Target, a DUF6471 domain-containing protein from Campylobacterota (possibly just one domain of it): MNKEEVTKHVKQVIKMEMLKKDINFVELRKMMEEKGYNYSLDAIRQKVGRGTYDARFLFEFTDSLDLDVKFVDKE

Starting antibody Fv: VH: QVQLQQSGPELVRPGVSVKISCKGSGYDIYTYAQHWVKQSHAESLEWIGVIFAEIDLTNYNQKFKDKATMTVDISSSTAYLELARLTSEDSAIYYCARRQKPKGRPFYWGQGTLVTVSS VL: DIVMTQTPKFLLVSAGDKVTITCKASQSISKYLTWYQQKPGQSPKLLIYYASKRNTGVPDRFTGSGYGTDFTFTISTVQAEDLAVYFCQQKYLATSTFGGGTKVEIK

In silico complex, binder last:
Amino acid sequence: MNKEEVTKHVKQVIKMEMLKKDINFVELRKMMEEKGYNYSLDAIRQKVGRGTYDARFLFEFTDSLDLDVKFVDKE
Amino acid sequence: QVQLQQSGPELVRPGVSVKISCKGSGYDIYTYAQHWVKQSHAESLEWIGVIFAEIDLTNYNQKFKDKATMTVDISSSTAYLELARLTSEDSAIYYCARRQKPKGRPFYWGQGTLVTVSS
Amino acid sequence: DIVMTQTPKFLLVSAGDKVTITCKASQSISKYLTWYQQKPGQSPKLLIYYASKRNTGVPDRFTGSGYGTDFTFTISTVQAEDLAVYFCQQKYLATSTFGGGTKVEIK
Repeated sequence: MNKEEVTKHVKQVIKMEMLKKDINFVELRKMMEEKGYNYSLDAIRQKVGRGTYDARFLFEFTDSLDLDVKFVDKE
Repeated sequence: QVQLQQSGPELVRPGVSVKISCKGSGYDIYTYAQHWVKQSHAESLEWIGVIFAEIDLTNYNQKFKDKATMTVDISSSTAYLELARLTSEDSAIYYCARRQKPKGRPFYWGQGTLVTVSS
Repeated sequence: DIVMTQTPKFLLVSAGDKVTITCKASQSISKYLTWYQQKPGQSPKLLIYYASKRNTGVPDRFTGSGYGTDFTFTISTVQAEDLAVYFCQQKYLATSTFGGGTKVEIK
């Protein structure tokens, strides 16, 4: 994958989970606050929308949605 | 109060397209996912797909990928479902729906749009 | 796609009877199962979400249970106004599927 394809995938990881859980950014912010992860609404929108979030943010996101992270071998 | 008002019934010939509207009031259509559902019979509901403007994401049931196109117009707070190349199998009631999670836990459905495809 | 198998397709019952409807998923959907009621000429109405949580304003006679693949919806004491078609829906994946529906009639 080139840089643009990687960035698109990074954006899709969080957005697809938001779609599955039927949550918006206001609701996501609140779920993250309940776990002690304090971000402004604009910060969350920028991180997800630009695909520039770091690994810590990703794990904070998955923890807030009660998700585990798994790595699966390609076929 | 949240309301979803759909366009009126359509009587169309086979082979044409139809575009159904769903106007949302009492909320920002940009920040909530909009779902579309087909009901062919009283005991037959099929999920068509979801469009979620805030995250720029559209997801279709594979059965409907070549049949349906979902769009939103944020300025008019209106979601659209376009159905292409209609056949008698497309005759159904089509619903738009929005869910609010988890705080309010209400759900909102449009009143439905009857599409009748006749020769 | 996750196939939702809903049984029975039809129930004819008397007022006061207990109604039991089941949905079986072709793979685990955790708790992400919703029950709808659709009365004649109306849009579907959400009764139960997350398998067992009653929506606001839904009477106590409506209950849901289950986890994974096997889910049950119950009307403890059916009333005349409960005449409707009932549907389950899975919301586990980014795509969704409905059960085949159960028509409940009151004699």

The site is a largely helical patch on the target, from K15 to E27 plus R45, with a loop at D22, I23 and N24. The antibody meets it mainly through heavy-chain CDR-H2. Residues are numbered sequentially along each chain, and the template is the best design so far.

Nothing here has been made or tested; all structures and binding effects are predictions.

Heavy-chain R99 in CDR-H3 grazes the target's D22, and light-chain K91 in CDR-L3 grazes its K20. Do R99I and K91R help or hurt?

Result: Predicted to help, and this becomes the template. The pose shifts, I99 packs against D22, and light-chain A94 reaches the target's M16. R91 still only grazes K20. A compact side chain may fit better at 99, though the mutations are not separated.

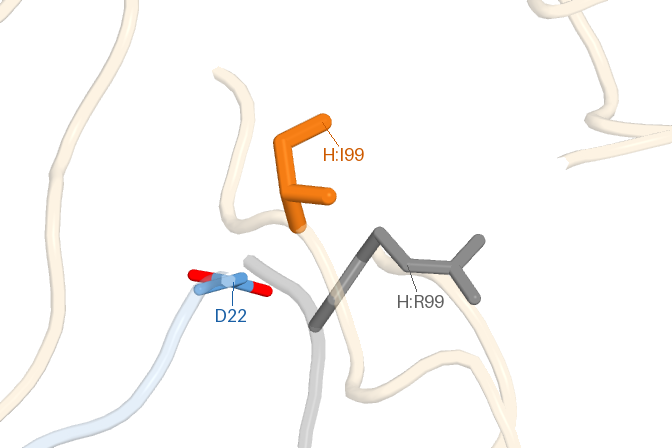
Heavy-chain R99I beside D22, with the old side chain gray, the new one orange and target residues blue. The close-ups each come from a single predicted structure, whose polar contacts are dashed; the text goes by what most predictions agree on, which may be fewer bonds.

In CDR-H2, heavy-chain F52 rests on the target's I23 and N24, while E54 packs against its F25 and forms a salt bridge with its R45. Is F52L with E54L enhancing, neutral or detrimental?

Result: Strongly detrimental in the prediction, with no reliable pose. Losing an aromatic face and a charge pair together may be too much.

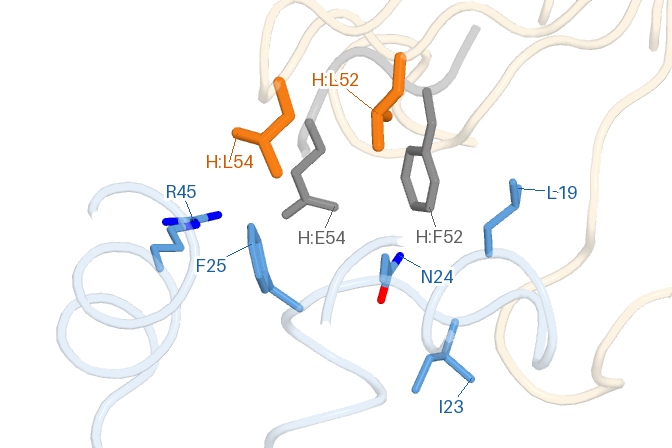
Heavy-chain E54L and F52L, laid onto the template's pose, with target L19, I23, N24, F25 and R45.

Light-chain Y32 in CDR-L1 leans on the target's K20 and hydrogen-bonds to its K21. Combine Y32A with heavy-chain F52I, over I23 and N24: better binder, worse or equivalent?

Result: A far worse predicted binder, again without a dependable pose. Both chains give up a ring, probably leaving too little surface against the target.

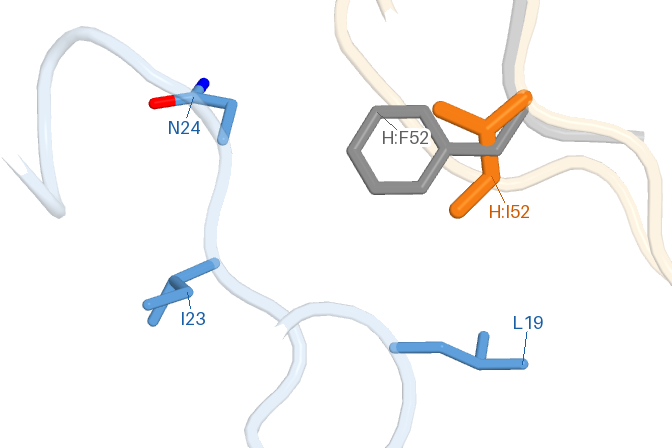
Heavy-chain F52I with target L19, I23 and N24.

Heavy-chain L57 lies across the target's K15, M16 and L19. Does L57Y help or hurt, alongside light-chain Y32F next to K20 and K21?

Result: Predicted to hurt. Y57 keeps M16 and L19 but loses K15, and F32, lacking the hydroxyl, makes no lasting contact. Either loss could be responsible.

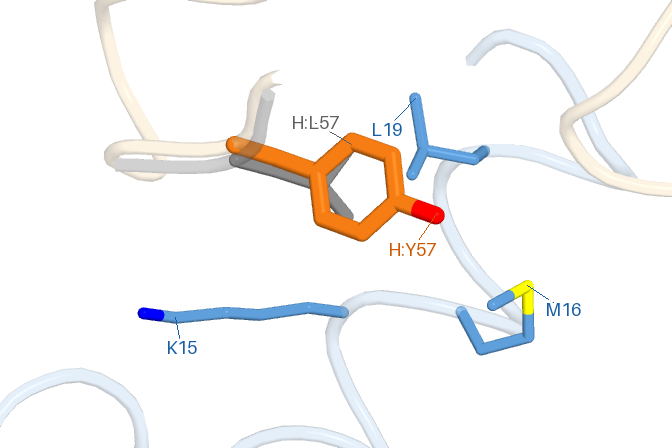
Heavy-chain L57Y with target K15, M16 and L19.

Heavy-chain D56 only brushes the target's K15. How would you classify D56G, paired with light-chain Y32F at the K21 hydrogen bond?

Result: Computed as detrimental. G56 leaves the target and F32 just skims K21. Heavy-chain F52 gains L19, but heavy-chain I55 loses its backbone hydrogen bond to K15, heavy-chain K101 loses E27, and light-chain A94 loses M16. Glycine may loosen CDR-H2, though Y32F is an equally fair suspect.

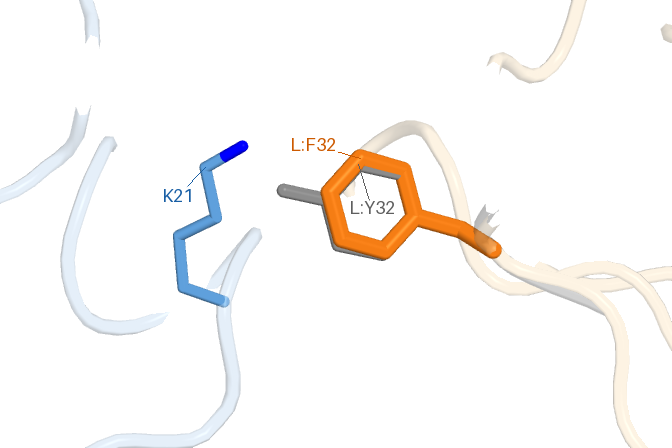
Light-chain Y32F and target K21, with the old binder laid onto the new pose.

Heavy-chain F52 covers the target's I23 and N24, and I99 sits against its D22. Do F52L and I99L make a better, worse or equivalent binder?

Result: Far worse, as modelled. L52 has no stable contact, L99 scarcely reaches D22, and heavy-chain I55 slips off M18. Leucine at 52 seems unable to cover what the ring does.

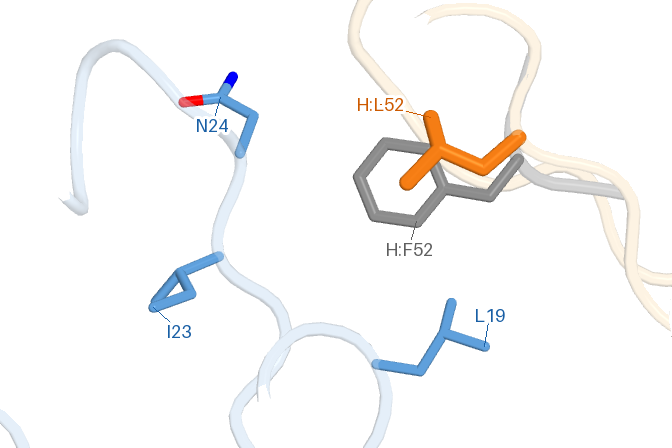
Heavy-chain F52L with target L19, I23 and N24.

What about heavy-chain F52N and E54G, replacing the residues that contact the target's I23, N24, F25 and R45: help or hurt?

Result: Expected to hurt. N52 disengages, and G54 grazes F25 with no salt bridge to R45. Heavy-chain D56 gains a salt bridge and a backbone hydrogen bond to K15, and N59 reaches M16, apparently too little to compensate.

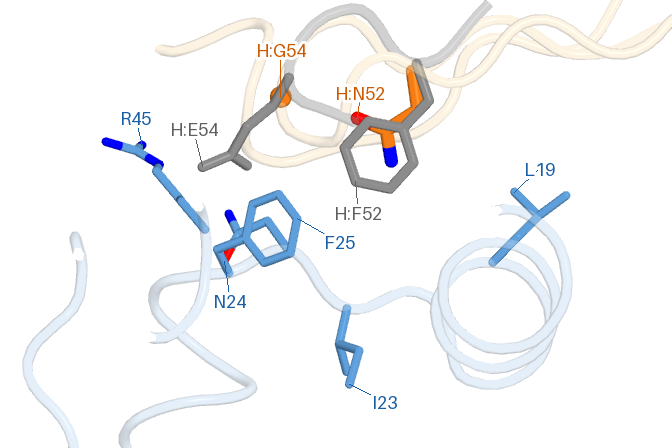
Heavy-chain E54G and F52N with target L19, I23, N24, F25 and R45.

Heavy-chain I55 packs against the target's K15, M18 and F25, and its backbone hydrogen-bonds to K15. Is I55E, with F52M over I23 and N24, enhancing, neutral or detrimental?

Result: Predicted to be severely detrimental, and no convincing pose emerges. A carboxylate probably sits poorly against M18 and F25, and flexible methionine may be a weak substitute for a ring.

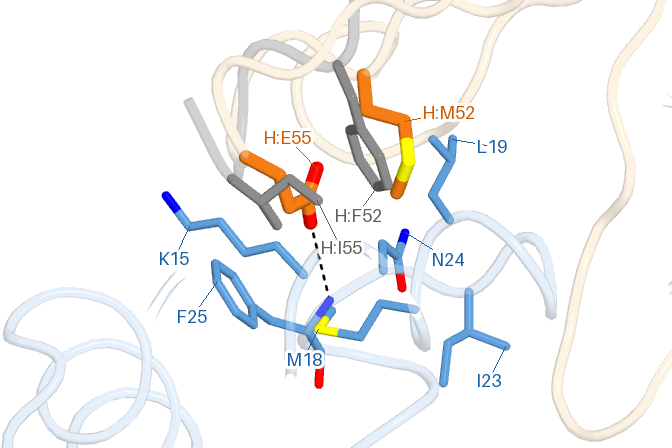
Heavy-chain I55E and F52M with target K15, M18, L19, I23, N24 and F25.

Heavy-chain I99 packs against the target's D22, and light-chain R91 skims its K20. Evaluate I99L with R91N: better, worse or equivalent?

Result: About equivalent in the prediction, so the template stays. L99 loses D22 and N91 remains marginal. Elsewhere on the heavy chain, K101 loses E27, but Y32 hydrogen-bonds to it, the A33 backbone bonds to D22, and F52 gains L19. With I99L tolerated here, F52L looks the likelier culprit in their earlier pairing.

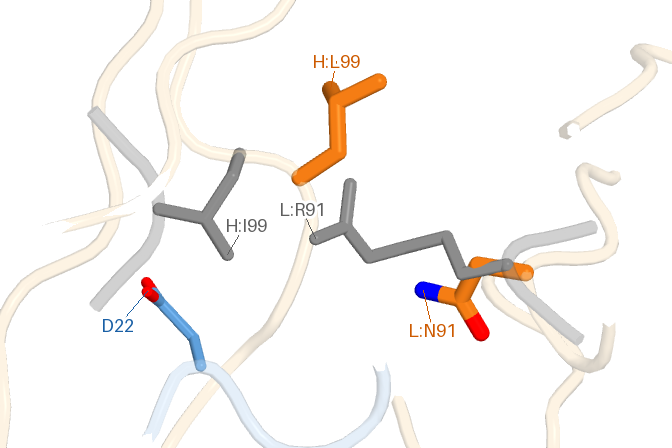
Light-chain R91N and heavy-chain I99L, with target D22.

Heavy-chain Y32 in CDR-H1 brushes the target's N24, and K101 in CDR-H3 rests on its E27. Do Y32D and K101R help or hurt?

Result: They hurt predicted binding. D32 hydrogen-bonds to N24, but R101 trades E27 for D22 and heavy-chain F52 loses I23. The new bond may not make up for the disturbed packing.

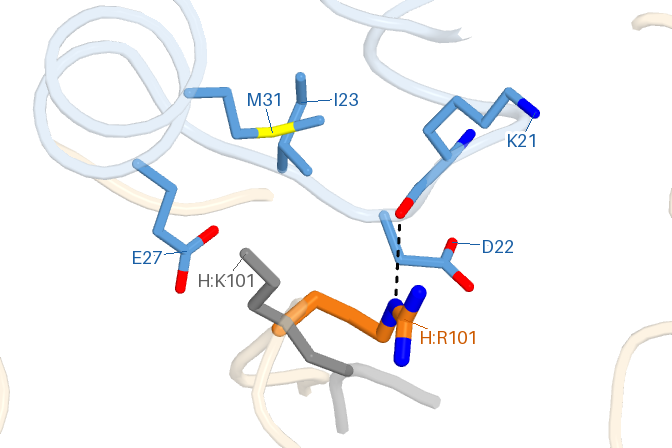
Heavy-chain K101R with target K21, D22, I23, E27 and M31.

Now pair heavy-chain K101R, at the target's E27, with light-chain R91K, on the fringe of K20. Enhancing, neutral or detrimental?

Result: Computed as roughly neutral, and not kept. R101 packs against D22 and forms a salt bridge with E27, while K91 stays peripheral. Either positive side chain seems to suit this acidic spot, which casts suspicion on Y32D in the previous variant.

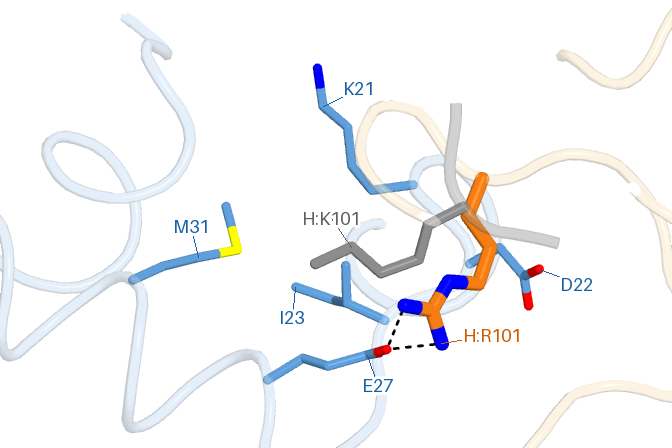
Heavy-chain K101R shown with target K21, D22, I23, E27 and M31.

Heavy-chain L57 covers the target's K15, M16 and L19, and R105 in CDR-H3 forms a salt bridge with its E27. Are L57F and R105G better, worse or equivalent?

Result: A worse predicted binder. F57 keeps all three partners, whereas G105 loses contact. The missing salt bridge is the obvious explanation, but an awkward fit of the ring is also possible.

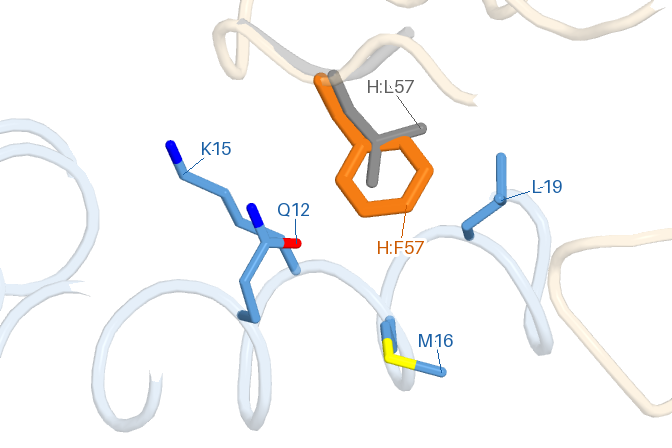
Heavy-chain L57F with target Q12, K15, M16 and L19.

Heavy-chain E54 contacts the target's F25 and R45, while I55 contacts its K15, M18 and F25. Do E54D and I55L help or hurt?

Result: Predicted to help, giving a new template. D54 keeps both partners, adds packing against N24 and hydrogen-bonds to the F25 backbone. L55 shifts its packing from K15 to L19 while keeping its backbone bond. Heavy-chain F52 and light-chain A94 also gain L19, although A94 loses M16 and light-chain Y32 loses its bond to K21. Together, the shorter acid and differently branched leucine seem to seat CDR-H2 more snugly.

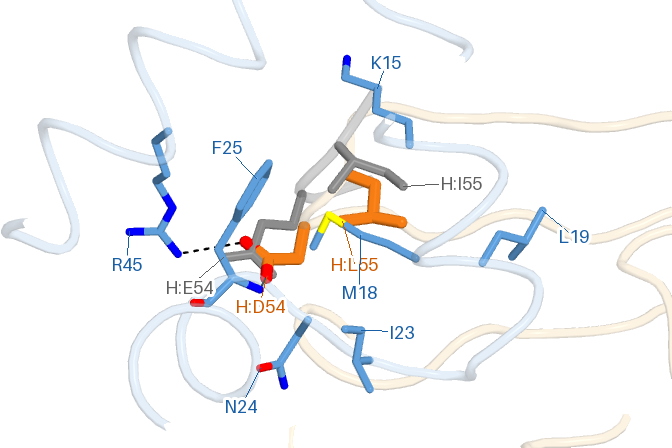
Heavy-chain I55L and E54D with target K15, M18, L19, I23, N24, F25 and R45.

Heavy-chain F52 now covers the target's L19, I23 and N24, and L55 its M18, L19 and F25. Is F52L with L55I enhancing, neutral or detrimental?

Result: Strongly detrimental, as modelled. L52 only brushes L19 and I23, while I55 resumes its former contacts. Earlier templates accommodate I55, so the lost ring probably explains most of the drop.

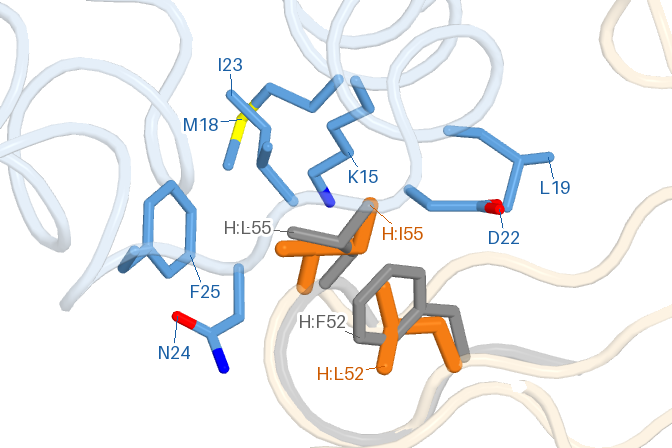
Heavy-chain L55I and F52L with target K15, M18, L19, D22, I23, N24 and F25.

Heavy-chain K101 packs and forms a salt bridge with the target's E27, and hydrogen-bonds to its D22 backbone. Light-chain A94 touches L19. Do K101G and A94L give a better, worse or equivalent binder?

Result: A far worse predicted binder, in a shifted pose. L94 spreads over M16, L19 and K20, and heavy-chain P102 reaches I23, but G101 has only a backbone bond to D22. Heavy-chain D54 loses N24 and its F25 hydrogen bond, and K103 its bond to K20. The lost charge, the added bulk or both may displace the antibody.

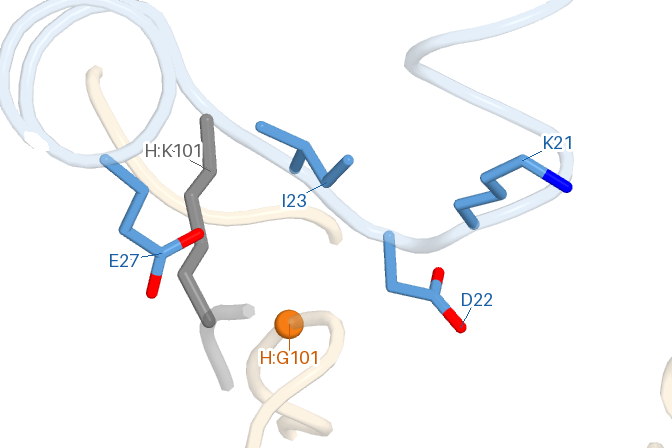
Heavy-chain K101G with target K21, D22, I23 and E27, the old binder laid onto the new pose.

The best design carries heavy-chain E54D, I55L and R99I with light-chain K91R. It is predicted to bind far better than the start, with moderate confidence in the modelled interface.

Final sequence: VH: QVQLQQSGPELVRPGVSVKISCKGSGYDIYTYAQHWVKQSHAESLEWIGVIFADLDLTNYNQKFKDKATMTVDISSSTAYLELARLTSEDSAIYYCARIQKPKGRPFYWGQGTLVTVSS VL: DIVMTQTPKFLLVSAGDKVTITCKASQSISKYLTWYQQKPGQSPKLLIYYASKRNTGVPDRFTGSGYGTDFTFTISTVQAEDLAVYFCQQRYLATSTFGGGTKVEIK

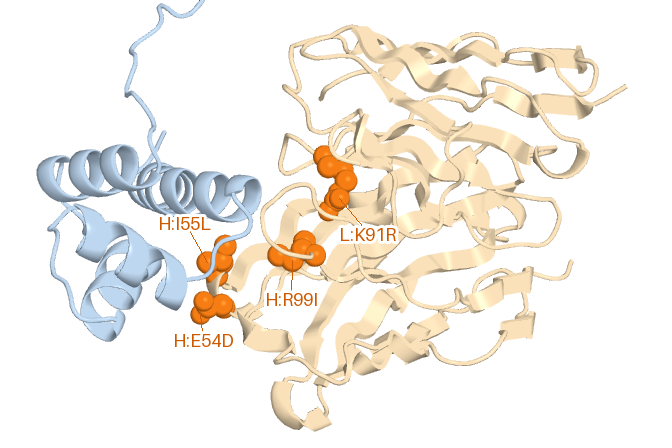
The final complex, with the target pale blue, the binder pale orange and the mutated side chains as orange spheres.

So what does this target want? The predictions favor a hydrophobic CDR-H2 face around its L19: phenylalanine at heavy-chain 52 over I23 and N24, leucine at 55 against M18 and F25, and leucine at 57 against K15 and M16. Beside these, they favor an acid at 54 for R45, with aspartate in the best design. In CDR-H3, they favor lysine or arginine at 101 facing D22 and E27, and probably retaining R105. Heavy-chain 99 and light-chain 91 appear more forgiving.

Above all, the predictions argue against replacing heavy-chain F52, since every variant that does so falls behind. They also discourage charge at heavy-chain 55, rings at 57, glycine in place of the charged contacts, replacing light-chain Y32 and enlarging light-chain A94. All these mutations come in pairs, so each individual preference remains an inference.